Designing a minibinder against a Methanobrevibacter flavodoxin domain protein

A phenylalanine in a loop is the most distinctive residue of this site on a flavodoxin domain-containing protein from Methanobrevibacter. The site also offers tyrosines, several lysines and an arginine to a helical minibinder of 92 residues.

Target sequence: MRTLIIYDKINSNAENLSKEILDNINCEFKRAFPVKKAKDTCLLKYDFIILGGSIKRGNIPGNLKRYVKRNIKTLKGKNFALFIICYDREKVDKYFYKSFSKELVSASYTKKYFLERNKSGIFNNKNKMDSDEIKKLNKKNVKELINEINEMNDNFKNHNN

Starting binder: MTLDEALKNPAFRAVMAQAQAEVQGDEIDEDDPMTEDQMREFIADLFPPEANLRALLAMLKEAMPGLDEDEFRAGFGQAYREVRERDRRLLQ

A model of the two together, with the target as the first chain:
Amino acid sequence: MRTLIIYDKINSNAENLSKEILDNINCEFKRAFPVKKAKDTCLLKYDFIILGGSIKRGNIPGNLKRYVKRNIKTLKGKNFALFIICYDREKVDKYFYKSFSKELVSASYTKKYFLERNKSGIFNNKNKMDSDEIKKLNKKNVKELINEINEMNDNFKNHNN
Amino acid sequence: MTLDEALKNPAFRAVMAQAQAEVQGDEIDEDDPMTEDQMREFIADLFPPEANLRALLAMLKEAMPGLDEDEFRAGFGQAYREVRERDRRLLQ
Repeated sequence: MRTLIIYDKINSNAENLSKEILDNINCEFKRAFPVKKAKDTCLLKYDFIILGGSIKRGNIPGNLKRYVKRNIKTLKGKNFALFIICYDREKVDKYFYKSFSKELVSASYTKKYFLERNKSGIFNNKNKMDSDEIKKLNKKNVKELINEINEMNDNFKNHNN
Repeated sequence: MTLDEALKNPAFRAVMAQAQAEVQGDEIDEDDPMTEDQMREFIADLFPPEANLRALLAMLKEAMPGLDEDEFRAGFGQAYREVRERDRRLLQ
């Protein structure tokens, strides 16, 4: 299965997560790019797409959001997964729907969220989980995502033999 | 000054950009300023707890010494209710 990961930007938590996923999926052909380097035609070269970014101002970054919007029809014709990185687990569904639309979220093979803590010294942190609880949750969610992609790859090999 | 008028005010917008950058640990992007809708969303997500509202008002009082605190609190409450209603409809 040819697998492409498109993440928001270099030097980001989404890039680090994308590299971890890339290193642990068993796909024979796999690539990860920041959205700045992803052409629309890149989607045609892959069987499975993974899209993800950090939530800022209630959404994924604007360039990733625009990329997703103009490619919705192509993405719906493929198997794909979504991920977000956010501060407030109580708003995860809102973040997915605003970032990707209800249409694309409903059509996704799977979606996962990951937590980070606010770094503000002036405003109280919205995430009530401590750092160890966050690490445990994020580790569980990335393992589940990797396993689900590997299951899709195994099914893909069986059907394309 | 009402919240609707404040959303267009340069001093108010600068405080909102700074507050958003503080929460997200980001730098302010002057080429991609917050929209009025993004500012309403930020206010709604910042509140509660009340301590965050007080912190925002303290920043605003420093930048806008003549602001009407009661009028801003009322506007913030309205923004919170509007965003909560939008979220309820989105999540149905």

That phenylalanine is the target's F123. All structures and outcomes here are computed, and only experiments could confirm them. Each mutant is made from the best design so far and compared with it, and replacements always refer to the binder.

Problem: Binder N52, in helix 4, touches target F123 and N124 and hydrogen-bonds to the N124 backbone. What does N52M do?

Solution: The mutant underperforms in silico, and its placement on the target becomes uncertain. Methionine cannot reproduce the amide's hydrogen bond, which may help position the target loop.

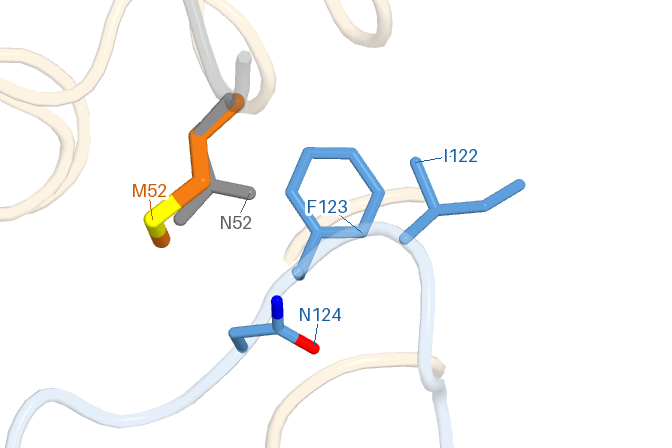
N52M near target I122, F123 and N124, with the old side chain in gray, the new one in orange and target residues in blue. Each close-up shows one of several predicted models, with close polar atoms joined by dashes; the text counts only contacts that most of the models share.

Problem: Binder V23, in helix 2, rests against target F123, while E41, in helix 3, forms a salt bridge with target K94. How does V23Q/E41Q fare?

Solution: It underperforms in silico, with no reliable binding arrangement. A nonpolar contact turns polar and a charge disappears, so either replacement could be responsible.

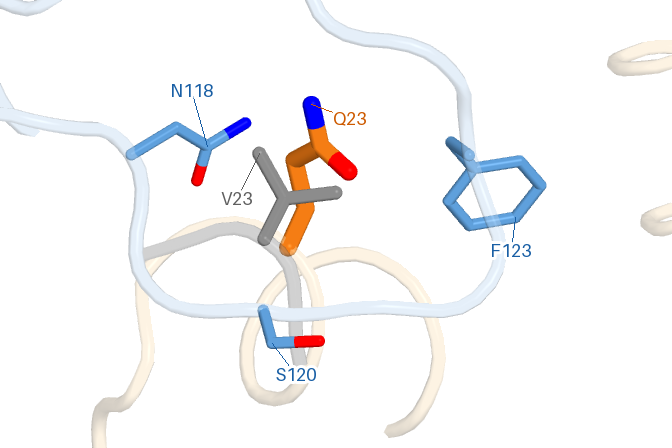
V23Q beside target N118, S120 and F123.

Problem: Binder L46, in helix 3, touches target F123, and D87, in helix 5, makes a salt bridge with target K94. What follows from L46I/D87E?

Solution: The pair underperforms in silico and cannot be placed with confidence. Both replacements keep their chemical class, so shape or reach may matter at one or both positions.

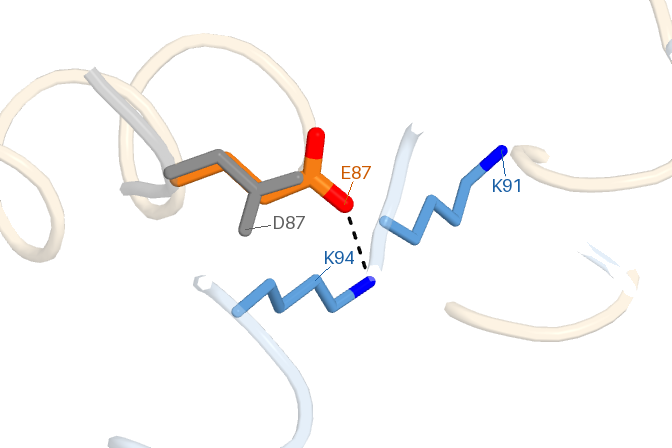
D87E with target K91 and K94.

Problem: Binder Q24, in helix 2, lies against target Y87 and shares a hydrogen bond with it involving backbone. What about Q24D?

Solution: This mutant outperforms the starting design in silico and is carried forward. D24 keeps a backbone hydrogen bond with target Y87, adds one with K56, nestles against K56 and bonds to the R57 backbone. Binder E22 also gains a hydrogen bond to target S120, though binder D26 loses its salt bridge with target K56. A short, negative side chain probably suits this positively charged strand.

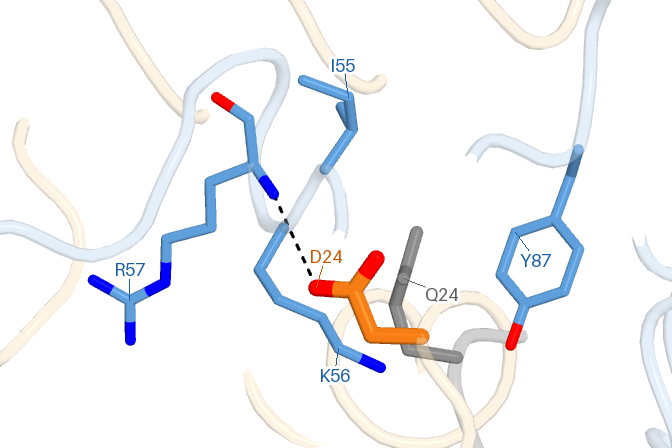
Q24D among target I55, K56, R57 and Y87.

Problem: Binder A19, in helix 2, sits against target F123. How does A19V compare?

Solution: It underperforms in silico. Valine still touches the ring, and binder M34 gains contact with target R57, so the contacts offer no clear explanation. A branched side chain may fit this helical position less well.

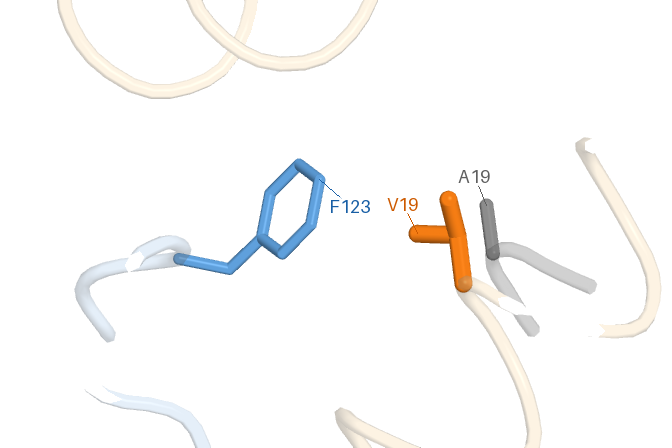
A19V next to target F123.

Problem: Binder P49, in a loop, only grazes target N124, and Q78, in helix 5, has no lasting contact with the target. What does P49D/Q78E do?

Solution: The mutant outperforms in silico and becomes the best design so far, with both replacements kept. Neither new residue makes more contact than the old one. Binder D45 switches its salt bridge from target K94 to K91, Q38 gains contact with target R57, and P48 loses a backbone hydrogen bond with target K126. Extra negative charge may suit the lysine-rich site, but neither replacement can be credited alone.

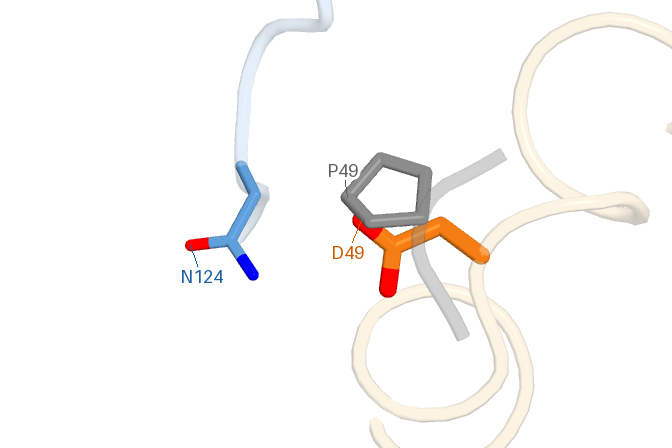
P49D near target N124.

Problem: Binder N52 holds the target's N124 backbone, and L91, in helix 5, lies against target D93 and Y97. How does N52Q/L91I fare?

Solution: It underperforms in silico. The longer Q52 bonds to target N125 and the I122 backbone instead, giving up F123 and N124. I91 keeps only Y97, and binder E22 loses target S120. Either altered fit could account for the decline.

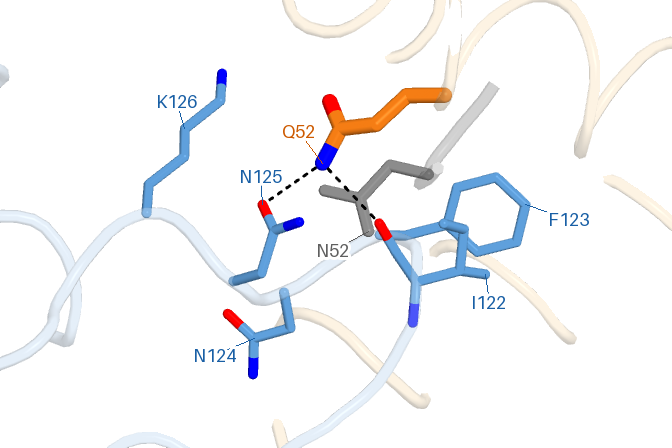
N52Q along target I122, F123, N124, N125 and K126.

Problem: Binder E22, in helix 2, hydrogen-bonds to target S120 and the G121 backbone and touches I122 and F123. Binder L56, in helix 4, only skims F123. What comes of E22S/L56P?

Solution: These replacements underperform in silico. S22 hardly reaches the loop, P56 meets target I122, and binder A19 loses target F123 as other contacts rearrange. Serine may be too short, and proline may distort the helix.

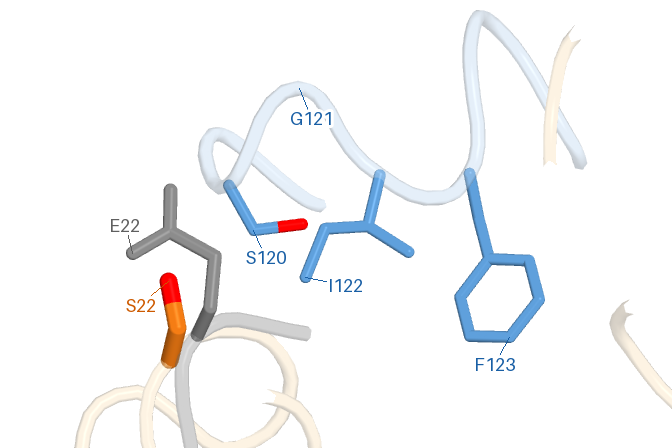
E22S facing target S120, G121, I122 and F123.

Problem: Binder D32, in a loop, meets target R57 through a salt bridge and a backbone hydrogen bond. What happens with D32V?

Solution: The mutant performs about equally in silico, and D32 stays. Valine loses the salt bridge but retains the backbone bond, suggesting that this charge pair contributes little.

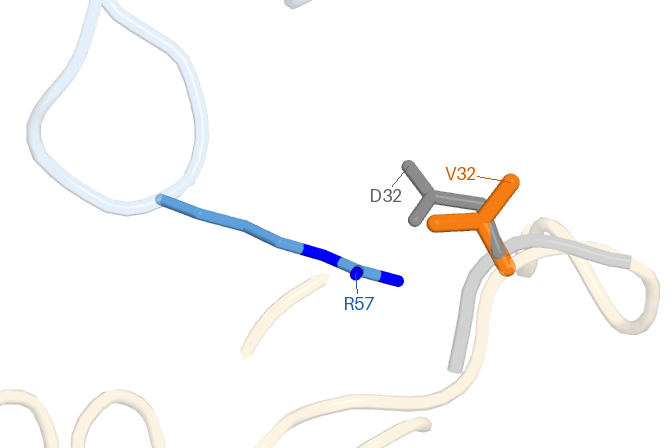
D32V beside target R57.

Problem: Binder D26, in a loop, now just brushes target K56. Binder L90, in helix 5, rests on target K94 and Y97 and has a backbone hydrogen bond with K102. What about D26N/L90E?

Solution: It underperforms by a wide margin in silico. N26 remains peripheral, while E90 keeps only the backbone bond, and binder L91 loses target D93. Lost nonpolar packing at position 90 is a plausible cause, though the charge removed at 26 may contribute.

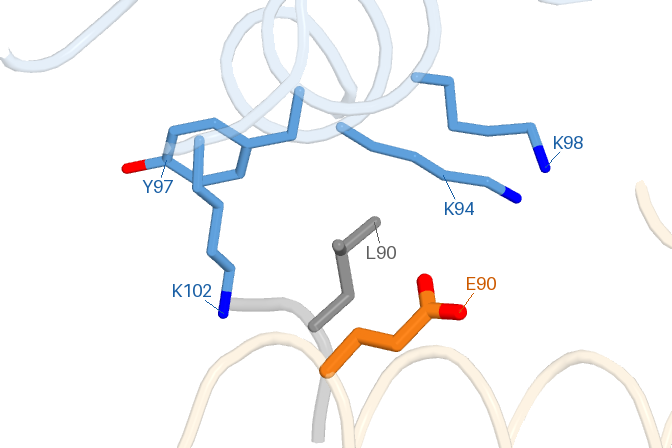
L90E with target K94, Y97, K98 and K102.

Problem: Binder L46 lies against target F123. How does L46F compare?

Solution: In silico, it underperforms. F46 contacts target Y87, N118 and K126 instead of F123, and binder D24 loses its backbone hydrogen bonds with target K56 and Y87. The larger ring seems to shift the interface at the expense of existing contacts.

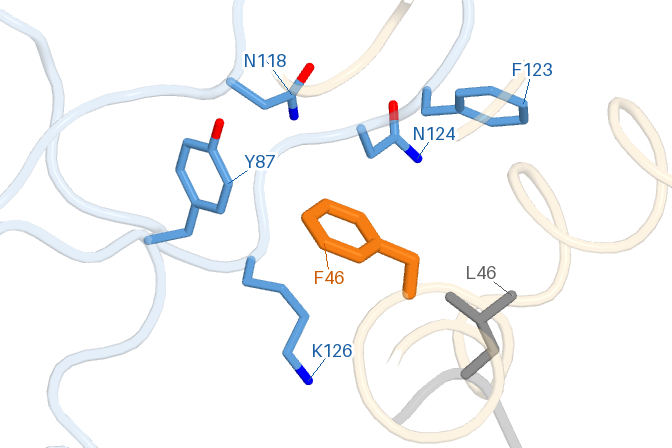
L46F among target Y87, N118, F123, N124 and K126.

Problem: Binder A19 touches target F123, and binder L91 touches target D93 and Y97. What does A19V/L91N do?

Solution: The mutant underperforms severely in silico, and no dependable placement emerges. A19V alone was less damaging in an earlier design, which suggests that a polar residue at 91 adds to the loss.

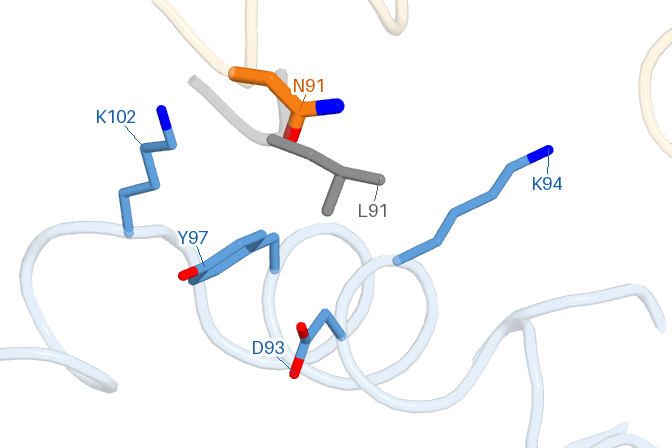
L91N near target D93, K94, Y97 and K102.

Problem: Binder E41 now forms salt bridges with target K94 and K98. What follows from E41V?

Solution: It underperforms in silico. Valine scarcely reaches K98, and although binder D45 picks up a salt bridge with K94, that apparently cannot replace a glutamate serving both lysines.

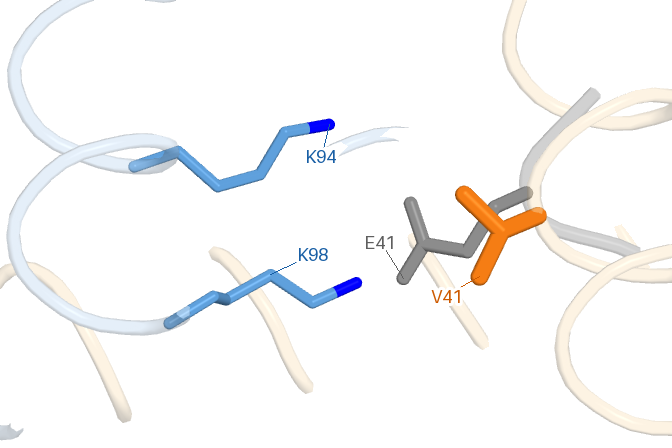
E41V facing target K94 and K98.

Problem: Binder D24 hydrogen-bonds with target K56, R57 and Y87. How does D24Q fare in the present design?

Solution: Restoring glutamine underperforms in silico. Q24 touches K56 and Y87 without those hydrogen bonds, and binder E22 loses its bonds to target S120 and G121. Aspartate thus seems to support the neighboring loop contacts as well as its own.

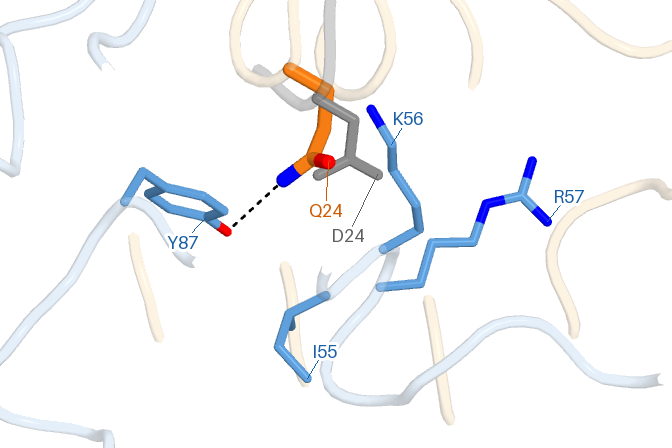
D24Q with target I55, K56, R57 and Y87.

Problem: Binder E41 pairs with target K94 and K98. What does E41Q do by itself?

Solution: This mutant underperforms in silico. Glutamine hydrogen-bonds to K98 but makes no salt bridge. Binder D45 again takes up target K94, while binder R86 comes close to the like-charged target K98. Since both valine and the similarly sized glutamine fall short, the negative charge probably matters.

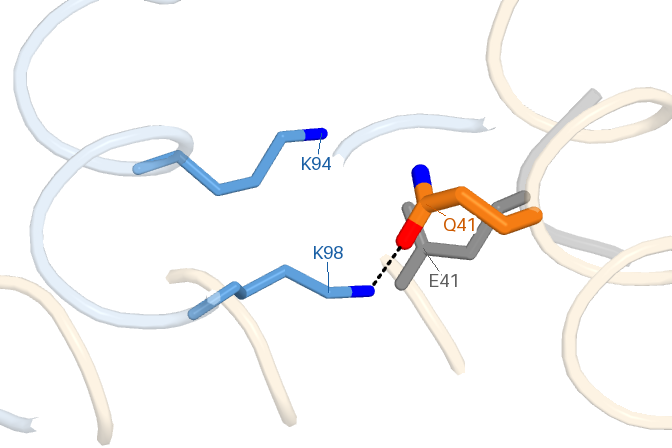
E41Q beside target K94 and K98.

Problem: Binder D49 lightly contacts target N124, and binder L91 rests on target D93 and Y97. What about D49N/L91V?

Solution: The pair underperforms heavily in silico. N49 stays marginal, V91 keeps only Y97, and binder E22 loses its bonds to target S120 and G121, though L90 gains target K98. The shorter side chain at 91, the lost charge at 49, or both may be responsible.

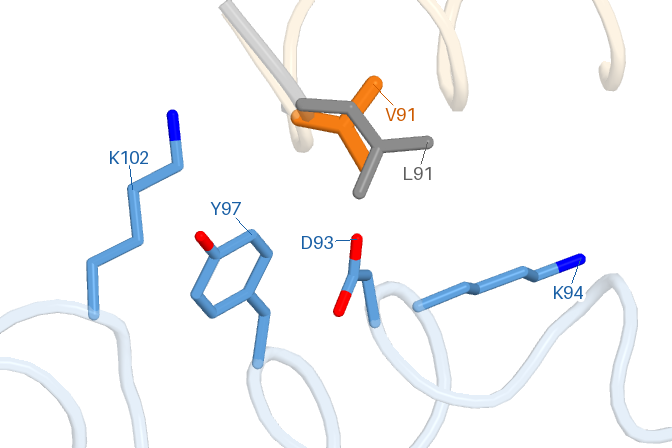
L91V near target D93, K94, Y97 and K102.

Problem: Binder V83, in helix 5, makes only glancing contact with target K94. How does V83D compare?

Solution: It underperforms in silico, even though D83 forms a salt bridge with K94. The contacts do not explain this. That lysine already has binder E41 and D87 as partners, so another acid may add little while weakening the helix.

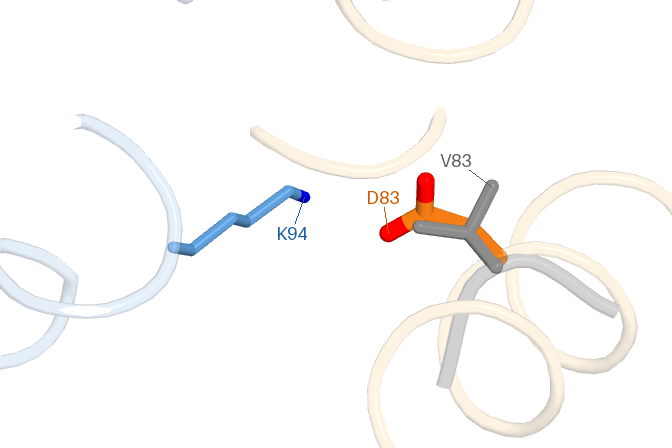
V83D next to target K94.

Problem: Binder F42, in helix 3, makes no consistent contact with the target. What happens with F42L?

Solution: The mutant outperforms in silico and is kept. L42 has no consistent target contact either, so the effect is presumably indirect, perhaps through packing within the binder.

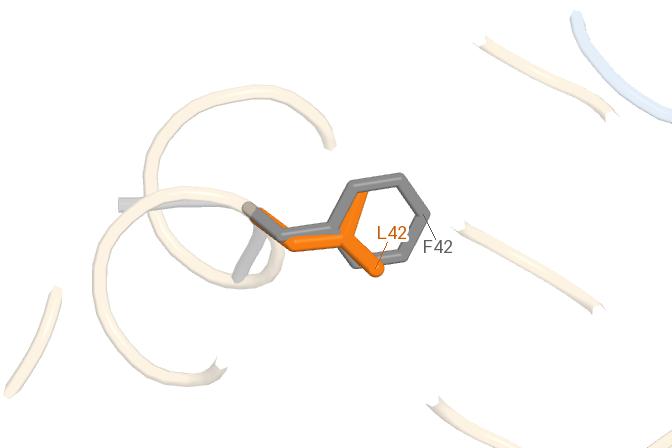
F42L, with no target residue close enough to be drawn.

The best design overall carries Q24D/F42L/P49D/Q78E. It far outperforms the starting design in silico, and its interface is predicted with confidence.

Final binder: MTLDEALKNPAFRAVMAQAQAEVDGDEIDEDDPMTEDQMRELIADLFPDEANLRALLAMLKEAMPGLDEDEFRAGFGEAYREVRERDRRLLQ

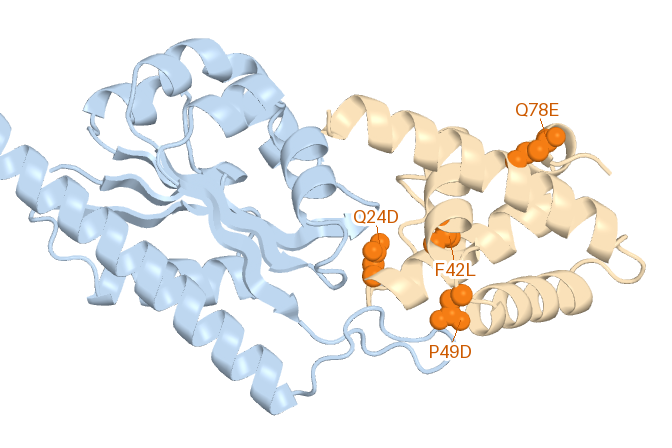
The final complex, with the target in pale blue, the binder in pale orange and side chains that differ from the start as orange spheres.

Against this target, the predictions favor a close, mostly nonpolar fit around F123, supplied by binder A19, V23, L46, A55 and M59. Larger side chains at 19 and 46 fare worse. Polar residues hold the surrounding loop: in the final model, binder E22 bonds to target S120, and binder N52 and D49 bond to target N124. Asparagine at 52 is preferred to methionine.

The predictions also favor well-placed acids, most clearly aspartate at binder position 24 against target K56, R57 and Y87, and glutamate at 41 between target K94 and K98. Binder D45 and D87 pair with target K91 and K94, respectively. The acids at 49 and 78 are supported only as a pair. Salt bridges alone are a poor guide, since the one at 32 is dispensable and a new one at 83 comes with a worse result.

Finally, the predictions favor leucines at binder positions 90 and 91 against target Y97, and leucine over phenylalanine at 42. Polar replacements at 90 or 91, and isoleucine or valine at 91, look best avoided, although each was tried only alongside another replacement.